# Editing an antibody against a bacterial molybdopterin synthase sulfur carrier subunit

The target is the molybdopterin synthase sulfur carrier subunit from bacteria (residues unprefixed): MVEAKVQFFGPVRGIVRKKEQIVVLDDGATLRGLLEELGRSNGPEFQCYIVVEGATLNPALLVALNGQSVDRIQNLDTPLPHGSVVDVMLAVPIKGG

Starting antibody Fv (heavy chain H:, light chain L:, each numbered sequentially): VH: QVQLVETGGGLVQPGGSLRLSCEASEITSGLILNTWVRQAPGKGLEWVSLIQNFGLTLLSDSLKGRFTVSRDNSKNTMNLEMNSLRAGDTAVYYCARGEFSGGRLSVVWGQGTTVTVSS VL: AIQLTQSPSSLSASVGDRVTITCQATHDVLGDLNWYQQKPGKAPKLLIYDASKLQTGVPSRFSGSGFGTTFTFTISSLQPEDIATYFCHQDYQLPWIFGPGTKVEIK

The two are predicted to dock like this:
Amino acid sequence: MVEAKVQFFGPVRGIVRKKEQIVVLDDGATLRGLLEELGRSNGPEFQCYIVVEGATLNPALLVALNGQSVDRIQNLDTPLPHGSVVDVMLAVPIKGG
Amino acid sequence: QVQLVETGGGLVQPGGSLRLSCEASEITSGLILNTWVRQAPGKGLEWVSLIQNFGLTLLSDSLKGRFTVSRDNSKNTMNLEMNSLRAGDTAVYYCARGEFSGGRLSVVWGQGTTVTVSS
Amino acid sequence: AIQLTQSPSSLSASVGDRVTITCQATHDVLGDLNWYQQKPGKAPKLLIYDASKLQTGVPSRFSGSGFGTTFTFTISSLQPEDIATYFCHQDYQLPWIFGPGTKVEIK
Repeated sequence: MVEAKVQFFGPVRGIVRKKEQIVVLDDGATLRGLLEELGRSNGPEFQCYIVVEGATLNPALLVALNGQSVDRIQNLDTPLPHGSVVDVMLAVPIKGG
Repeated sequence: QVQLVETGGGLVQPGGSLRLSCEASEITSGLILNTWVRQAPGKGLEWVSLIQNFGLTLLSDSLKGRFTVSRDNSKNTMNLEMNSLRAGDTAVYYCARGEFSGGRLSVVWGQGTTVTVSS
Repeated sequence: AIQLTQSPSSLSASVGDRVTITCQATHDVLGDLNWYQQKPGKAPKLLIYDASKLQTGVPSRFSGSGFGTTFTFTISSLQPEDIATYFCHQDYQLPWIFGPGTKVEIK
């Protein structure tokens, strides 16, 4: 089993209603698998940001794995070491600002 | 600790243009938000723009059409191009970088560059 | 956009005094409220993020609390080097808004 700690920061907290989440996955799980599980567990508003067009995340969704930013196109199949820390952030323009 | 240095400020006539640059001393690999924030004399801070990793850029709605922001990753710089300047754009312009890692926020500010728009 | 107000707008206190500043938001920002210190002619410096977390290297006399719309910043024992303007900042949603500031002086 692979355990990962997900940290939410910025406006995404208003969508997921939490600052952090522990996720347990099968051995060999990837960052893609983690993100898909976050989409399933955090409801449809958040899941819309997880929808992967080909290998591409929504550009407003930023992800780091163990302190390193993840390329939206090419790093989703990175295997997750047990005890990984995954940072998730969303920044979207708000009209009327 | 990364250091940020702003350049390009100066005195300009209304309607003129300036280009500000922010150079970072190090490349970092975490989740990074780069921003421009301005402070008019004797006033508070006003958010101007945001540049995220991997190319997303956003400007304050009131400045769209006059300002543009861009990033040159090969030079580790962020640029603010200001056109059609007005007296109300007179301010110290700061760049700032927020880095998010493991639930922690770290923020670094430059020392600012002064833009004066004088008729 | 979310508006922030601060009270008081200024204060004078003696070295060693406890100082409290309040920030009020017009909309729920959850815990996404930060506190900055700014000295004249200098860039702002982050002291508190996520309402209550100290930035690395910030003395423990600084603290913050709050959730939702009402937030409090405290200096437990004012020092001479704490003369500055302090302001809150919400980073919950764009546009990010800074509070108007509270000037802190020594009597």

All structures and binding effects here come from computation, not experiment.

## 1. L:D91->T and L:L94->S

In CDR-L3, L:D91 grazes G10 and P11, while L:L94 packs against P93. With both edits, predicted affinity is higher, and this mutant becomes the template. L:T91 only brushes G10, L:S94 still meets P93, and H:G103 gains a backbone hydrogen bond to D87. Removing a poorly partnered charge may help, but the two edits cannot be separated.

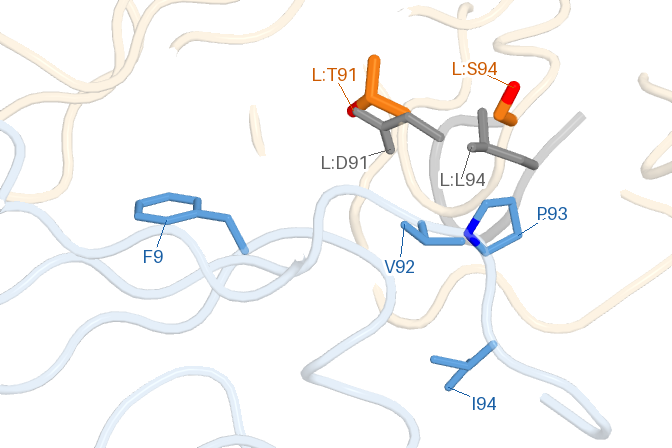
L:D91->T and L:L94->S near F9, P93 and I94, with old side chains gray, new ones orange and target residues blue. These views use one predicted model apiece and draw its polar contacts as dashes; only those that persist from model to model count as bonds in the text.

## 2. H:F54->N

The ring of H:F54, in CDR-H2, now only skims L62, S69, V70 and R72. The edit is predicted to be beneficial and joins the template. H:N54 hydrogen-bonds to the P59 backbone and rests against L62. A small amide with a definite partner probably suits this site better than a loosely seated ring.

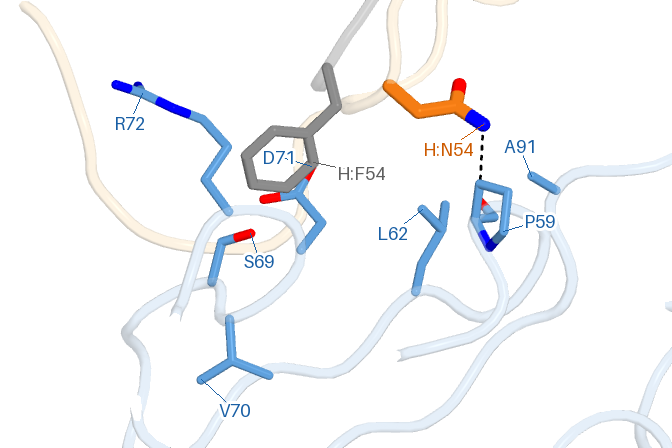
H:F54->N near P59, L62 and S69.

## 3. L:D50->Y and L:A51->V

In CDR-L2, L:D50 forms salt bridges with R13 and K19; L:A51 has no stable contact. The mutant is inferior by the score and is dropped. L:Y50 reaches F9, but both salt bridges vanish, and L:L30 loses hold of R13. Since L:V51 stays off the target, the likelier cause is losing an acid between two positive side chains.

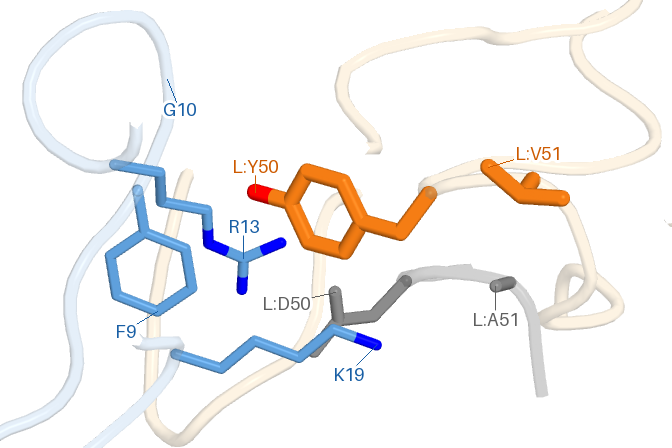
L:D50->Y and L:A51->V near F9, R13 and K19.

## 4. H:N54->I and H:L56->F

H:N54 holds the P59 backbone, and its CDR-H2 neighbor H:L56 lies against A91. Predicted affinity falls, so the template stands. H:I54 contacts P59 and D71, but its side chain cannot hydrogen-bond, and H:F56 hardly reaches A91. CDR-H1 also loses its bonds to G67. Either edit could be responsible.

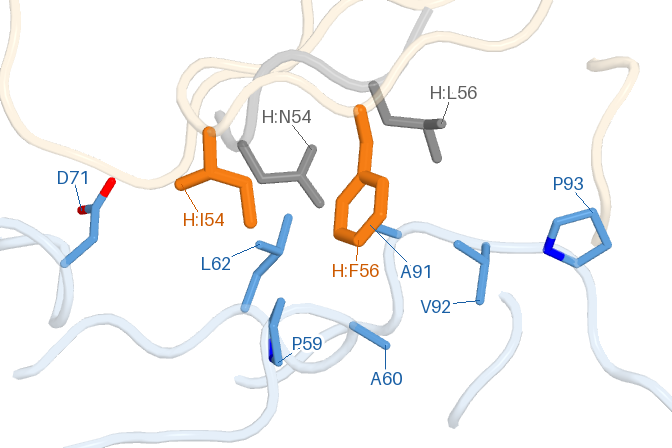
H:N54->I and H:L56->F near P59, D71 and A91.

## 5. H:S101->R

H:S101, in CDR-H3, makes only glancing contact with G67 and D87. Arginine is predicted to be neutral and is not adopted. It leans on G67 without forming a salt bridge to D87, while H:S29 lets go of G67 and Q68. The gain and losses may cancel.

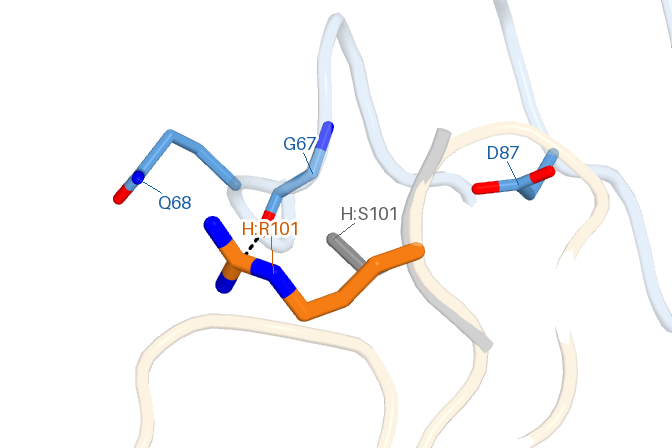
H:S101->R near G67, Q68 and D87.

## 6. H:L31->W, L:D50->G, L:K53->L and L:Y92->F

H:L31, in CDR-H1, sits against L62, V63, A64, S69, D87 and M89. L:D50 pairs with R13 and K19, L:K53 grazes Q7, and L:Y92 covers G10 and P11. The combination is predicted to be strongly deleterious and is discarded. No reliable bound structure emerges, so explanations are tentative: tryptophan may crowd an enclosed site, and glycine cannot replace the salt bridges.

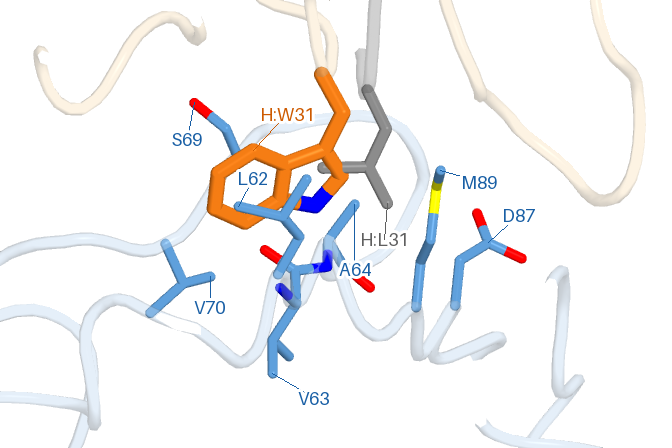
H:L31->W near L62, A64, D87 and M89.

## 7. H:L31->I, H:N53->E, H:F100->I and L:S94->L

H:L31 occupies the patch around L62 and A64, and H:N53 hydrogen-bonds to S69. H:F100, in CDR-H3, lies on F9 and M89, while L:S94 now lacks a steady partner. Predicted affinity is much higher, and all four edits enter the template.

H:I31 contacts L62, V63, A64 and D87, and H:I100 meets F9 and D87. H:E53 keeps the S69 bond and adds packing on L62, while the restored L:L94 rests on P93. L:L30 also gains R17, and L:Y92 gains R13 and G14. A closer fit to the target's strands is plausible, though this mutant alone cannot divide the credit.

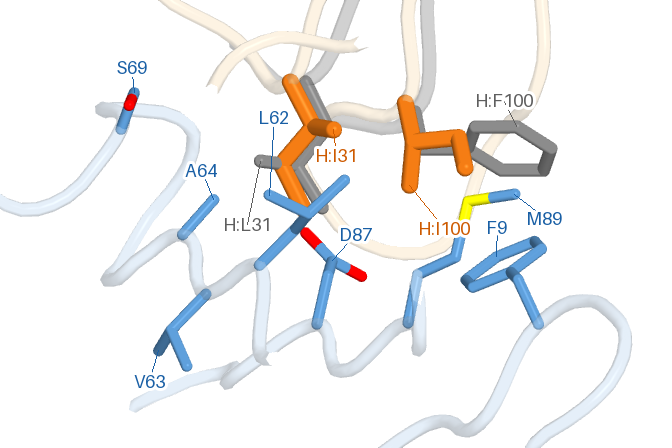
H:L31->I and H:F100->I near F9, L62, A64, D87 and M89.

## 8. H:I100->L

This edit swaps H:I100, which touches F9 and D87, for its isomer. By the score the mutant is inferior, and isoleucine stays. H:L100 keeps F9 but loses D87, and a new salt bridge from H:E53 to R72 does not compensate. With size and hydrophobicity nearly unchanged, the position of the branch probably matters.

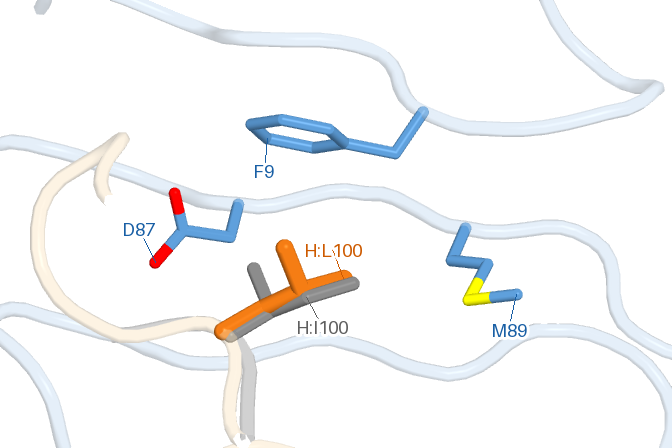
H:I100->L near F9, D87 and M89.

## 9. H:I100->F and L:Q93->L

H:I100 spans F9 and D87, and L:Q93 rests against I94. The pair is predicted to be deleterious and is left behind. H:F100 trades D87 for M89, L:L93 shifts to P93, and the light chain loses some packing on R13 and R17. This fits a preference for isoleucine at H:100, although the second edit clouds the comparison.

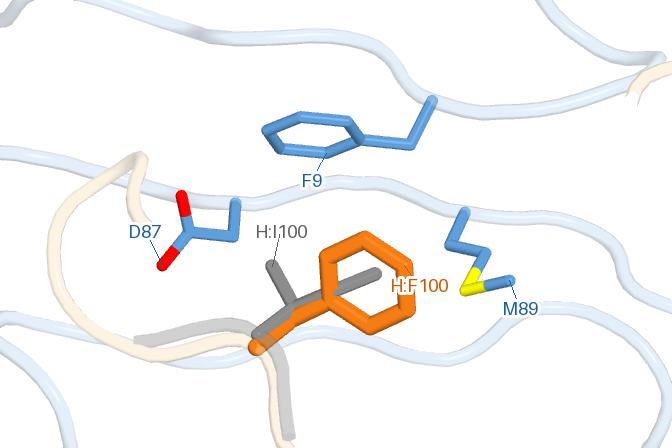
H:I100->F near F9, D87 and M89.

## 10. H:I31->Y, H:S101->N, L:D28->Q and L:L30->D

H:I31 fills the patch at L62 to A64, and H:S101 skims G67 and D87. In CDR-L1, L:D28 brushes R17, while L:L30 packs along R13 and R17 and makes a backbone hydrogen bond to R13. Predicted affinity is far lower, and the template is unchanged. The complex cannot be modelled with confidence. A large ring at H:31 is again a suspect, as is losing leucine's packing against the arginines.

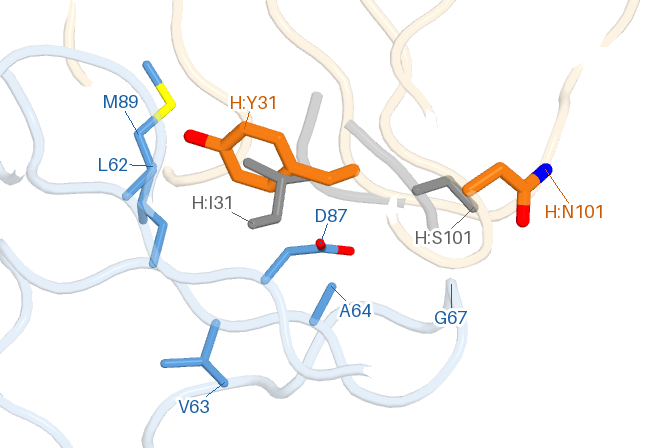
H:I31->Y and H:S101->N near L62, A64, G67 and D87.

## 11. H:G102->D

H:G102 in CDR-H3 binds D87 through its backbone. Predicted affinity is about the same, so glycine is retained. H:D102 preserves that bond and adds one to the G67 backbone, while L:Q93 loses I94. The main chain seems to do the work here, and placing an acid near D87 may offset the extra bond.

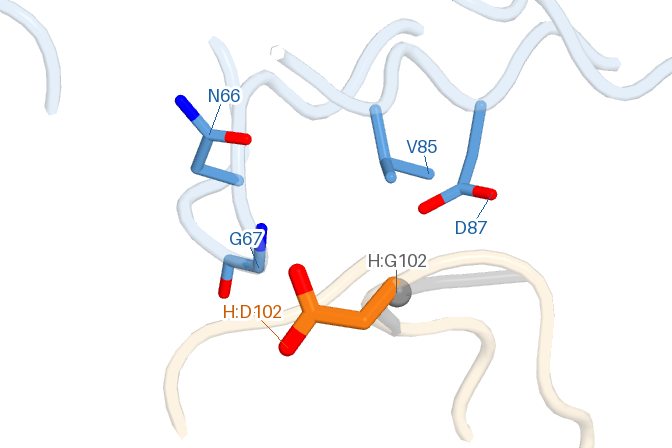
H:G102->D near N66, G67 and D87.

## 12. H:I31->L

H:I31, which contacts L62, V63, A64 and D87, reverts to the starting leucine. The reversal is predicted to be deleterious and is rejected. H:L31 reaches S69 and M89 but gives up D87, and L:Q93 slips off I94. This single edit isolates a preference for isoleucine, and suggests that fit matters more than touching additional residues.

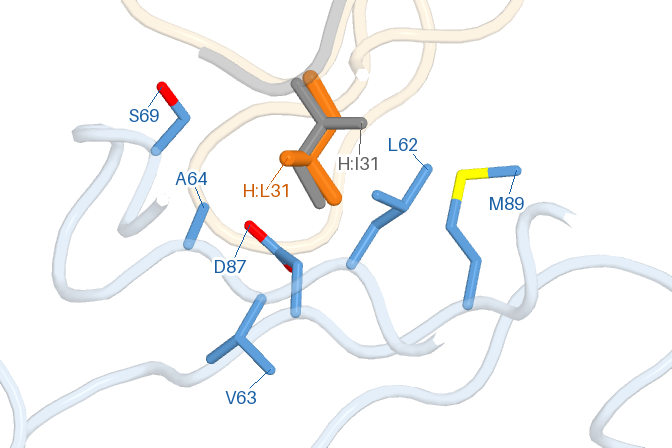
H:I31->L near A64, S69, D87 and M89.

## 13. H:S101->R

In the current template, H:S101 still only grazes G67 and D87. The mutant is level by the score, and serine remains. Arginine again lies against G67, while H:E53 loses its bond to S69. Neutral predictions in two backgrounds suggest that this side chain contributes little.

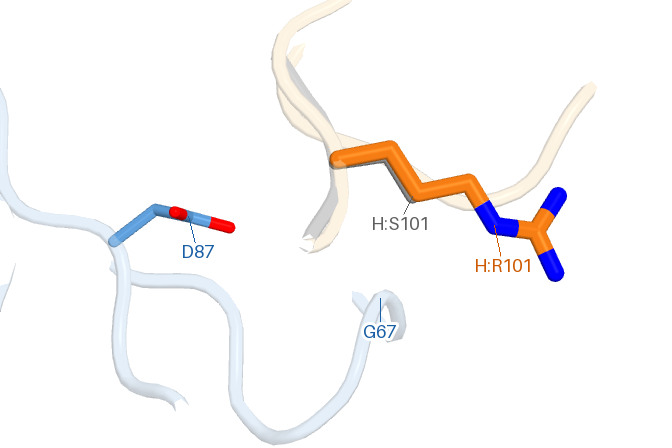
H:S101->R near G67 and D87.

## 14. H:L33->I, H:I100->T, L:L30->Y and L:D32->E

H:L33 contacts M89, and H:I100 contacts F9 and D87. L:L30 lies along R13 and R17, and L:D32 hydrogen-bonds to the G10 backbone. Together the edits give lower predicted affinity, and none is kept.

Locally they look reasonable: H:I33 retains M89, H:T100 hydrogen-bonds to D87, L:Y30 trades R17 for G14, and L:E32 forms a salt bridge with R13. However, the antibody shifts on the target, breaking the backbone bonds from H:S29 to S69 and H:G102 to D87, and parting H:I31 from A64. These losses may outweigh the new polar contacts.

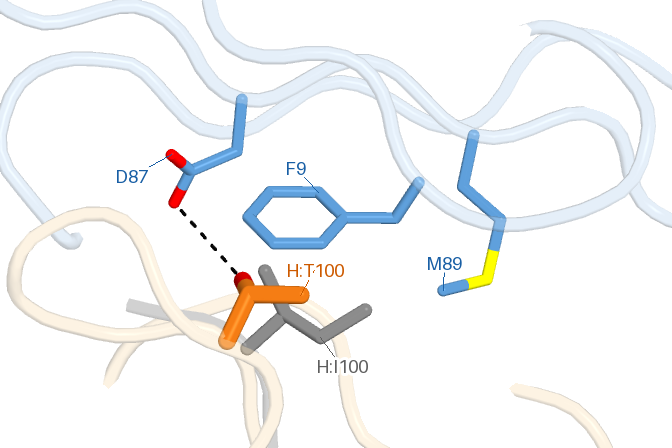
H:I100->T near F9, D87 and M89.

## 15. H:L33->H, H:G103->P, L:L30->R and L:Y92->I

H:L33 rests on M89, and the H:G103 backbone bonds to D87. L:L30 contacts R13 and R17, while L:Y92 covers P11, R13 and G14. This mutant is far inferior by the score and is set aside. Without a trustworthy model of the complex, only chemistry offers clues: proline has no backbone NH to donate, and L:R30 would face two other arginines.

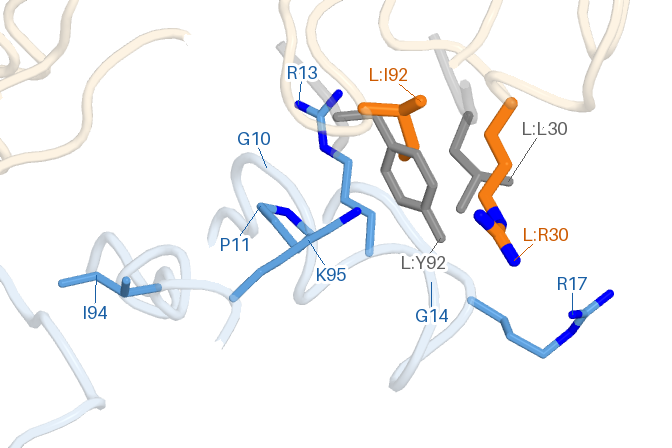
L:L30->R and L:Y92->I near P11, R13, G14 and R17.

## 16. H:G102->D and L:W96->F

H:G102 makes its backbone bond to D87, and L:W96 in CDR-L3 touches M89. The pair is predicted to be neutral and is not carried forward. H:D102 keeps D87, bonds to the G67 backbone and contacts N66, while the smaller L:F96 loses steady contact. Since aspartate alone was also neutral, the tryptophan contact appears to be minor.

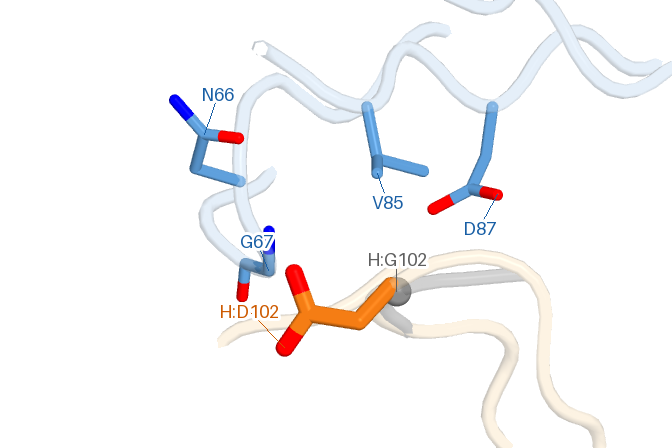
H:G102->D near N66, G67 and D87.

## What the target wants from a binder

The best design is mutant 7, with much higher predicted affinity than the start: VH: QVQLVETGGGLVQPGGSLRLSCEASEITSGIILNTWVRQAPGKGLEWVSLIQENGLTLLSDSLKGRFTVSRDNSKNTMNLEMNSLRAGDTAVYYCARGEISGGRLSVVWGQGTTVTVSS VL: AIQLTQSPSSLSASVGDRVTITCQATHDVLGDLNWYQQKPGKAPKLLIYDASKLQTGVPSRFSGSGFGTTFTFTISSLQPEDIATYFCHQTYQLPWIFGPGTKVEIK

It carries H:L31->I, H:N53->E, H:F54->N, H:F100->I and L:D91->T.

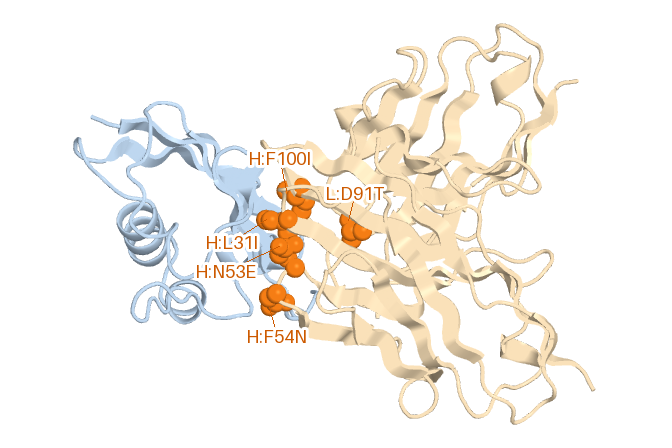
The final complex, with the target pale blue, the binder pale orange and side chains that differ from the start as orange spheres.

On the target's strands, the predictions favor compact, branched hydrophobic side chains: H:I31 against L62 to A64, and H:I100 against F9, both also touching D87. Isoleucine beats leucine at each in single edits. Nearby, H:N54 is preferred to phenylalanine and bonds to the P59 backbone, while H:E53 bonds to S69. The favored model also keeps H:L33 on M89 and backbone bonds from H:S29 to S69 and from H:G102 and H:G103 to D87.

For the light chain, the predictions favor keeping an acid at L:50 for R13 and K19, leucine at L:30 along R13 and R17, tyrosine at L:92 over P11 to G14, and leucine at L:94 on P93. That evidence comes from combined edits and is less certain.

The same caution applies to what the predictions disfavor: large rings at H:31, proline at H:103, charge at L:30, and new contacts that cost the backbone bonds. Arginine at H:101 and aspartate at H:102 are tolerated but bring no predicted gain.